The target is a DUF1569 domain-containing protein from Cyclobacteriaceae. Its site is a helical stretch rich in aromatic and aliphatic side chains, next to a loop that carries a lysine.

Target sequence: MKKSILHPDHRQELLDRVVKLEAGDQGHWGSMQVEEMLAHAREVAAAVLKSPKPEKKANFKQVLGKYYFFYFKKEFPKLVKGPKRFDMKGKVDQGKFQEEKQGLLDTLQAFGSISHQLQGFHPFFGPLSHKEWGILVWKHTDHHLRQFGV

The starting design, a 64-residue minibinder: SQYREVAAMLLEAASRVKNPEARKVLEFLAESLIDDANENGDDQTFTPEQLRLVGLLVKWALSQ

Folding the sequences together gives this model.
Amino acid sequence: MKKSILHPDHRQELLDRVVKLEAGDQGHWGSMQVEEMLAHAREVAAAVLKSPKPEKKANFKQVLGKYYFFYFKKEFPKLVKGPKRFDMKGKVDQGKFQEEKQGLLDTLQAFGSISHQLQGFHPFFGPLSHKEWGILVWKHTDHHLRQFGV
Amino acid sequence: SQYREVAAMLLEAASRVKNPEARKVLEFLAESLIDDANENGDDQTFTPEQLRLVGLLVKWALSQ
């Protein structure tokens, strides 16, 4: 079964792992500091929670990429750059560790109390369904937690 | 066009897929190719990587 941020047990697993992070923790790949990773993960999850209505259909490349990722790839690639608006490199002071950690915890918890269906347009996959967004947020958060050893 | 030819092949393959969710994957991909051809013209072609991924999806769907 694919894990989803919408499932209480799967969400709790991520929360427990975030709690284990410490200031100064080092990433196993990439160049983000832990505060930058926390901010990045929070911003991505928060954008999904906003659930803006998608105004376009997926083109075939996005459809192909979505099904390849969800059924075959199953893991984010370690060193591929994401959208620039979520790039937090150099944008987060190291003194903000506790603030960013709490911010991610609060944002992940909010998925347990939403009253709307998740929706939105993913730049690589096109529009995603409620279930697909739930899986994607979990996998993205999991990827970055593993990046930092938790 | 190549997009329309592959879309027709995907719909034929979908008709042989047993699992309804896997069948819908092929049908949606075919629909997306037709929509793209309608919007952007019939002279589009696949890269080798795109064809490989299409083939992987067909093989996966038929195995379901």

Every structure and outcome here is a computed prediction, and none has been tested by experiment.

The target presents F60, V63, L64, Y67, Y68, Y71 and F72 on the helical stretch, and K57 and N59 in the loop. The binder meets the site mainly with helices 2 and 3. Each candidate makes one replacement in the best binder so far, called the template, and is compared with it.

L56V, in helix 3, is predicted to impair binding. The original leucine only grazes target Y68 and F72, and with valine the binder cannot be placed reliably. A shorter side chain may fall out of reach of these rings.

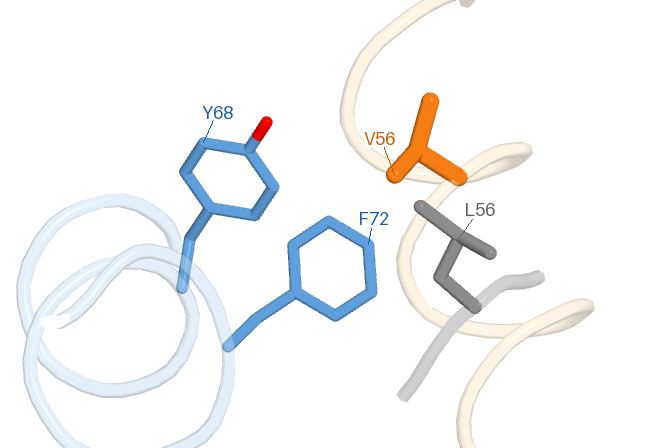
L56V beside target Y68 and F72, with the old side chain gray, the new one orange and target residues blue. Each close-up shows one of several predicted models, with close polar atoms joined by dashes; a bond that most other predictions lack is treated as absent in the text.

Relative to the template, L33F in helix 2 is predicted to weaken the association. L33 rests against target F60, whereas the candidate has no dependable bound arrangement. Phenylalanine is also hydrophobic, so the trouble may be fitting a larger, rigid ring.

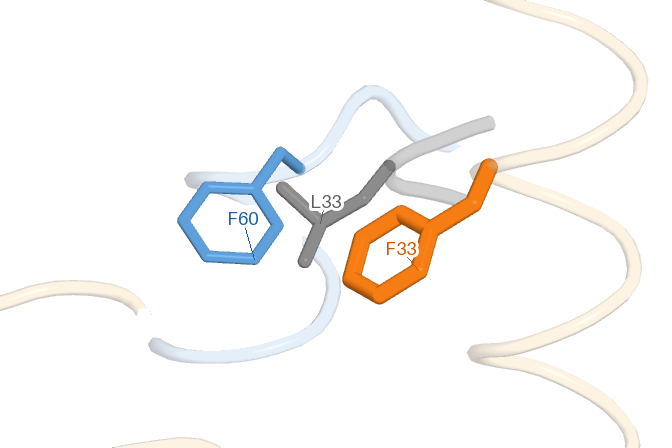
L33F beside target F60.

The L56M candidate is expected to be a stronger binder than the template. Where leucine merely brushes target Y68 and F72, methionine packs against F72, although binder V54 loses its contact with target L64. The longer, flexible chain presumably reaches the ring more easily. This candidate becomes the template.

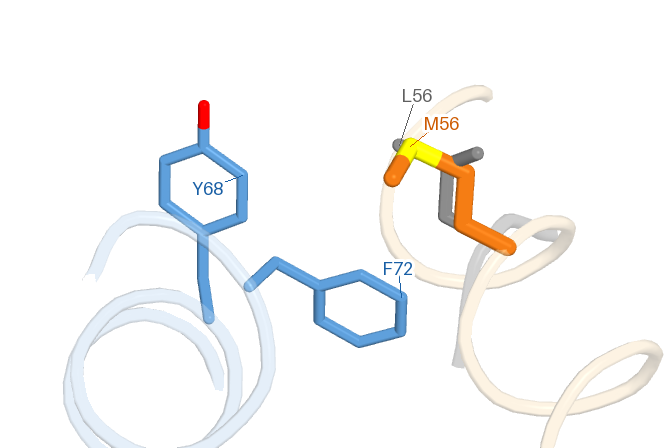
L56M beside target Y68 and F72.

After L53I, in helix 3, the modelled interface is more stable. Both side chains lie against target L64 and Y68, so the contacts alone do not explain the gain, though isoleucine's different branching may fit more snugly. The replacement is carried forward with L56M.

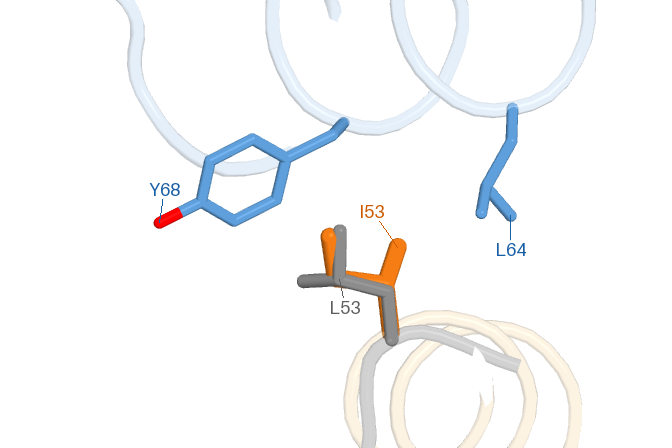
L53I beside target L64 and Y68.

For V25L, in helix 2, the prediction is a large impairment. The template's valine nestles against target Y67 and Y71, and with leucine no convincing complex emerges. There may be too little room by these tyrosines for even one extra carbon.

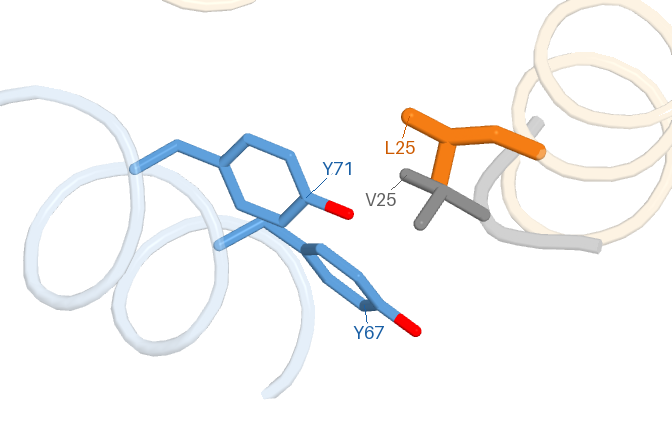
V25L beside target Y67 and Y71.

The predicted effect of S32Y, also in helix 2, is to reduce binding greatly. The small serine sits close against target F60 and V63, while the tyrosine candidate cannot be positioned with confidence. A bulky ring here probably holds the helices apart.

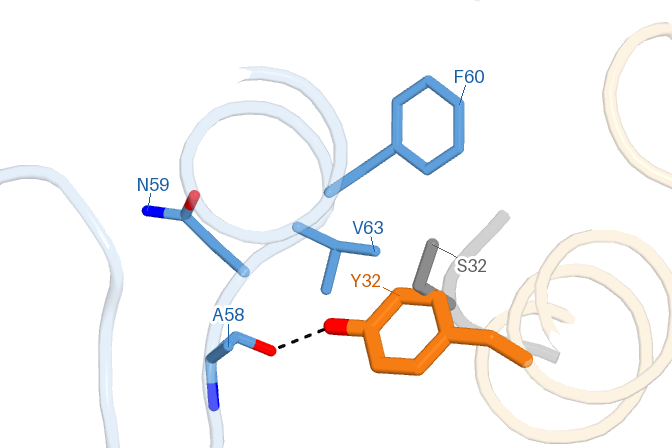
S32Y with target A58, N59, F60 and V63.

I53E is expected to impair binding. Glutamate still touches target L64 and Y68, as isoleucine does, but brings a charge to a largely nonpolar surface. The likely cost is stripping water from a carboxylate without giving it a compensating partner.

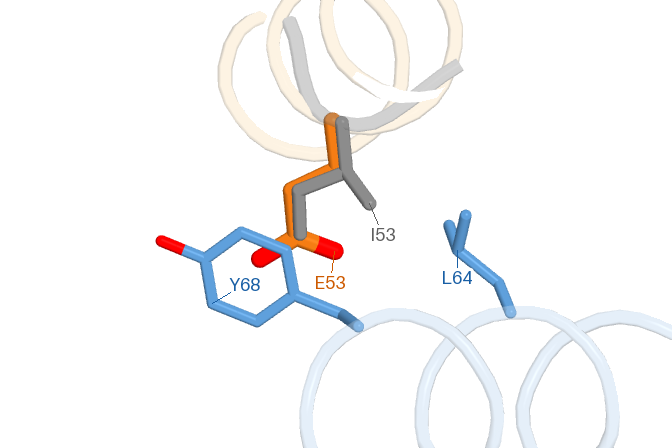
I53E beside target L64 and Y68.

Compared with the template, I53M greatly weakens the computed association. Methionine keeps the contacts with target L64 and Y68, but binder Q50 comes away from target F60. Hydrophobicity alone seems insufficient at position 53, where isoleucine's compact shape may support the surrounding packing.

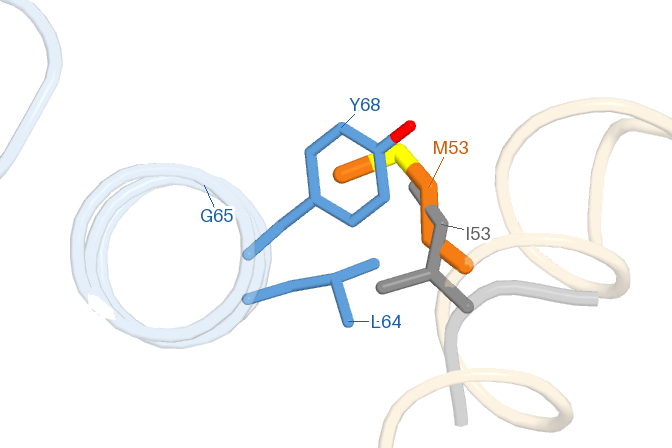
I53M with target L64, G65 and Y68.

The S32N candidate is predicted to be a much weaker binder. Serine's packing against target F60 and V63 gives way to hydrogen bonds from asparagine to the target backbone at A58 and F60. Such bonds must compete with water, and here they apparently fail to repay the loss of a close fit.

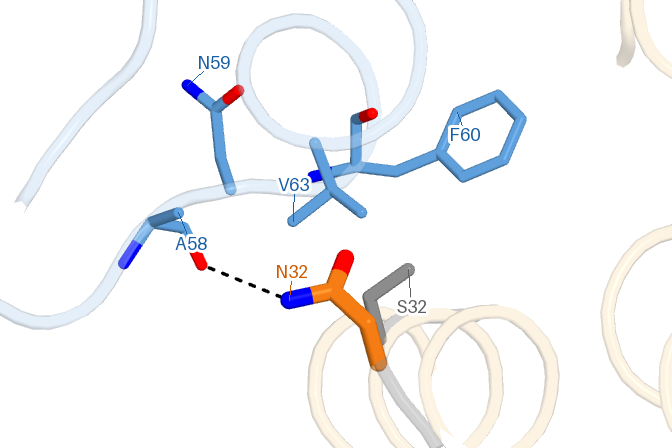
S32N with target A58, N59, F60 and V63.

With V54Y in helix 3, the interface is expected to be far less stable. In the current template valine contacts target F60, whereas tyrosine lies against target L64. Binder L29 picks up target Y67, but binder Q50 loses target F60. The large ring seems to rearrange the packing at that phenylalanine's expense.

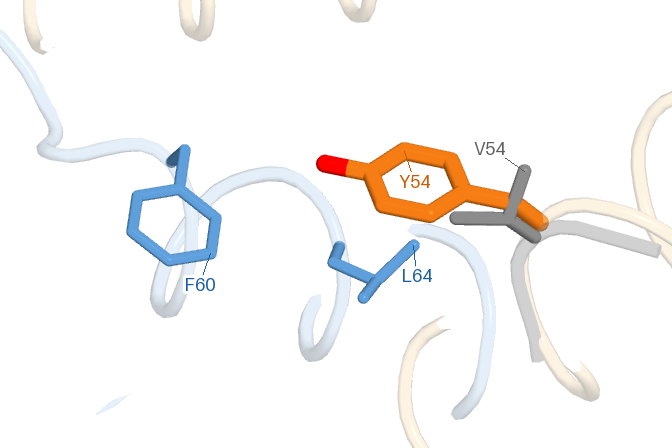
V54Y beside target F60 and L64.

L57Y, one helical turn further along, brings a large predicted impairment. Binder L57 fits against target Y67 and F72, and tyrosine leaves the binding mode uncertain. A space suited to leucine may not admit a wider ring with a polar tip.

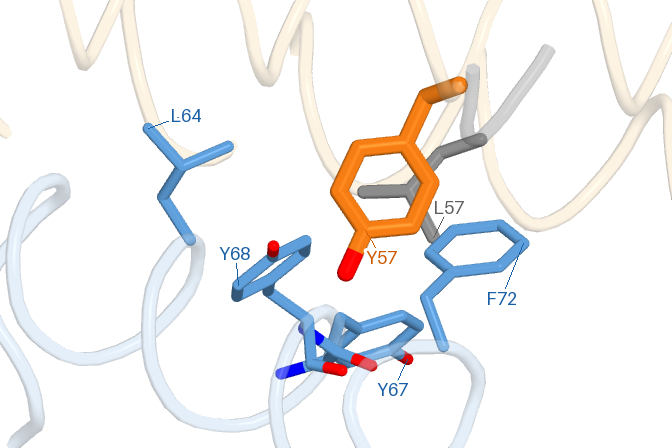
L57Y with target L64, Y67, Y68 and F72.

What Y3E in helix 1 does to predicted binding is reduce it. Tyrosine only skims target F60, and glutamate makes no lasting contact with the target. Binder Q50 also loses its hold on target F60, suggesting that this peripheral tyrosine supports the interface indirectly.

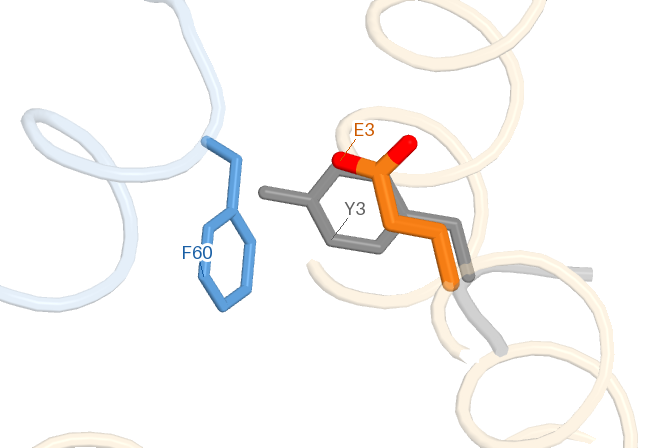
Y3E near target F60.

F28D, in helix 2, is predicted to improve binding. Phenylalanine lies across target V63 and Y67. Aspartate gives up the valine but stays against the tyrosine and hydrogen bonds to it, while binder E21 gains a hydrogen bond to target Y71. Tyrosine hydroxyls are good partners for carboxylates, which may explain the benefit. The template now carries F28D/L53I/L56M.

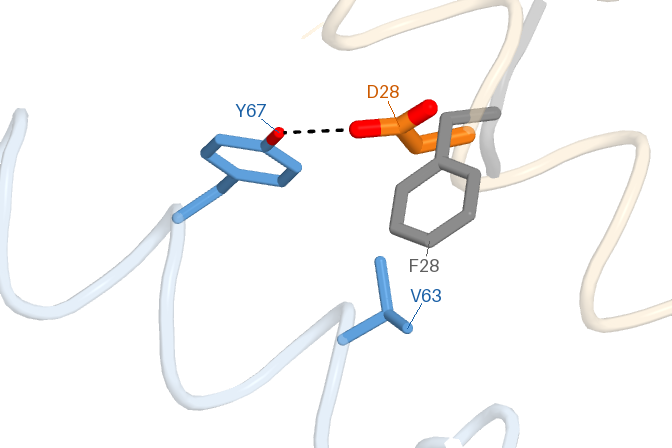
F28D beside target V63 and Y67.

Relative to this new template, S32D is predicted to weaken the association sharply. Serine tucks against target F60 and V63, but aspartate yields no trustworthy placement of the binder. As with tyrosine and asparagine, extra size is a plausible cause, here compounded by charge.

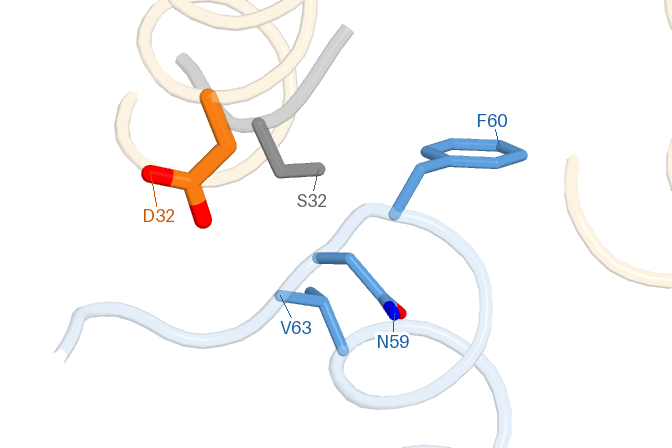
S32D with target N59, F60 and V63.

Set against the template, the D28G candidate is predicted to be a weaker binder. The hydrogen bond and packing with target Y67 disappear, and glycine scarcely reaches target V63. Binder L29 gains a contact with target Y67, apparently too little to compensate. Glycine may also loosen the helix.

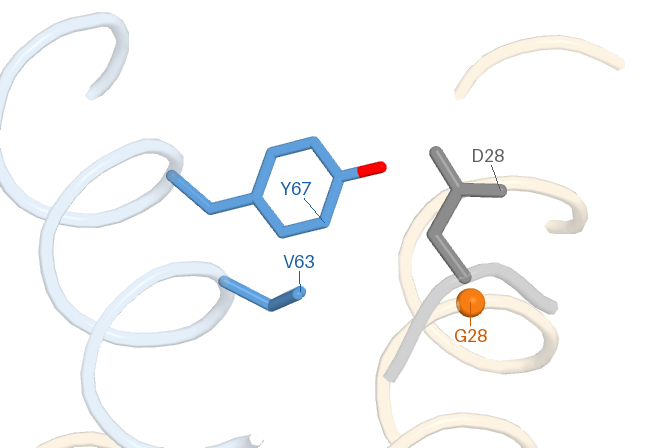
D28G beside target V63 and Y67.

After W60L, in binder helix 3, the modelled interface is about as stable as before. Leucine covers target Y71 and F72 as tryptophan does, although binder E21 loses its hydrogen bond to target Y71. The large indole ring appears dispensable, but with no clear gain the template keeps it.

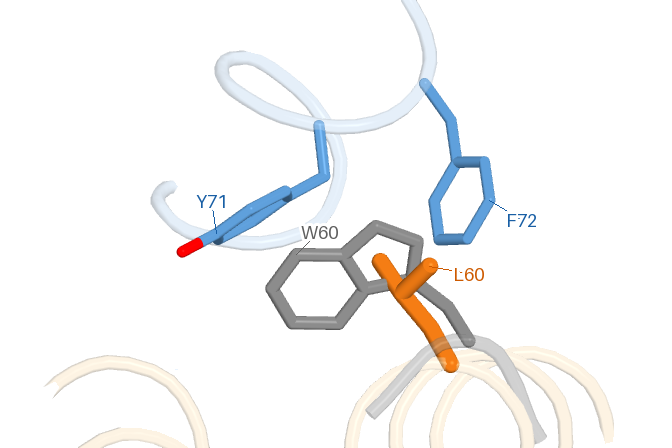
W60L beside target Y71 and F72.

D43G, in a binder loop, is a probable wash for predicted binding. Neither aspartate nor glycine touches the target consistently, which fits the lack of effect. The template keeps D43.

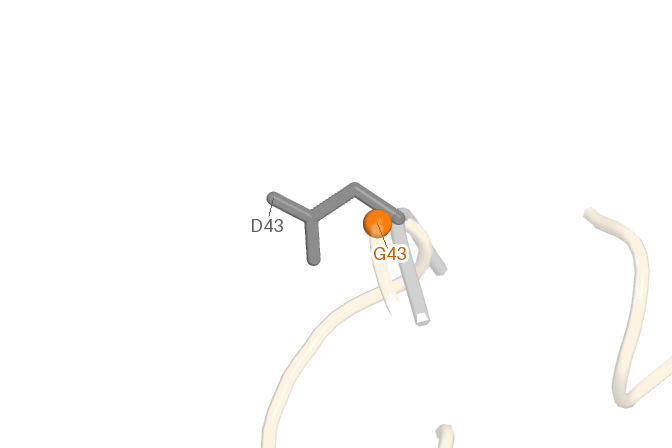
D43G, with no target residue close enough to be drawn.

The expected effect of D28P is to reduce binding severely. Proline loses aspartate's hydrogen bond to target Y67 and only grazes that residue and target V63. Other losses run along helix 2: the hydrogen bond from E21 to target Y71, the salt bridge from E31 to target K57, and the packing of S32 against target V63. Proline lacks a backbone amide hydrogen and probably distorts the helix.

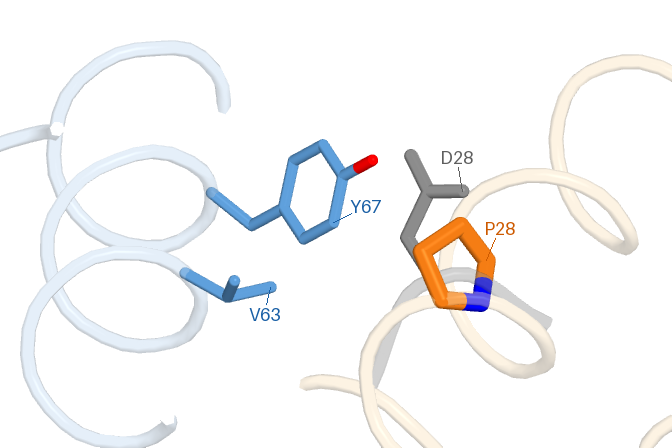
D28P beside target V63 and Y67.

The best design overall carries F28D/L53I/L56M. It is predicted to bind far better than the starting design, and its interface is modelled with confidence.

Its sequence: SQYREVAAMLLEAASRVKNPEARKVLEDLAESLIDDANENGDDQTFTPEQLRIVGMLVKWALSQ

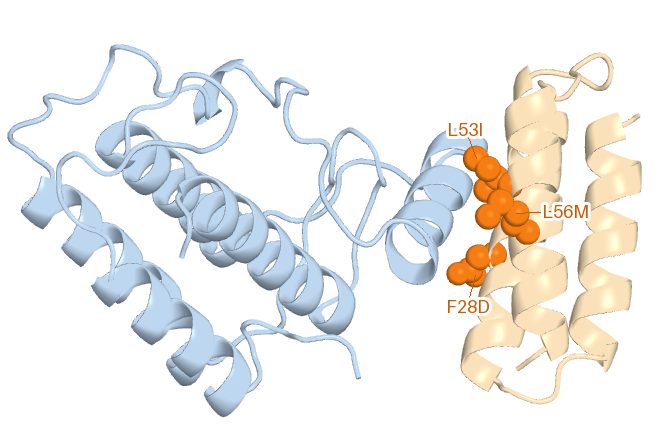
The whole final complex, with the target pale blue, the binder pale orange and the side chains that differ from the start as orange spheres.

For this target, the predictions favor a closely fitted hydrophobic face. On binder helix 3, that means isoleucine at 53 against target L64 and Y68, valine at 54 against target F60, methionine at 56 reaching target Y68 and F72, and leucine at 57 against target Y67 and F72. Binder position 60 accepts tryptophan or leucine. Helix 2 does best with valine at 25, a small serine at 32 and leucine at 33. Binder L29, F46 and Q50 complete the packing around target F60, and the candidates that lose the Q50 contact there all fare worse.

Around that face, the favored design offers polar partners. Binder D28 and E21 hydrogen bond to target Y67 and Y71 respectively, binder E31 and D35 form salt bridges with target K57, and binder D36 bonds to the target backbone at F60. Of these positions, only 28 is tested directly.

The predictions argue against extra bulk at binder positions 25, 32, 33, 54 and 57, against shortening 56, against glutamate or methionine at 53, against glutamate in place of Y3, and against glycine or proline at 28, where the preferred side chain is an aspartate that can engage the target's tyrosine.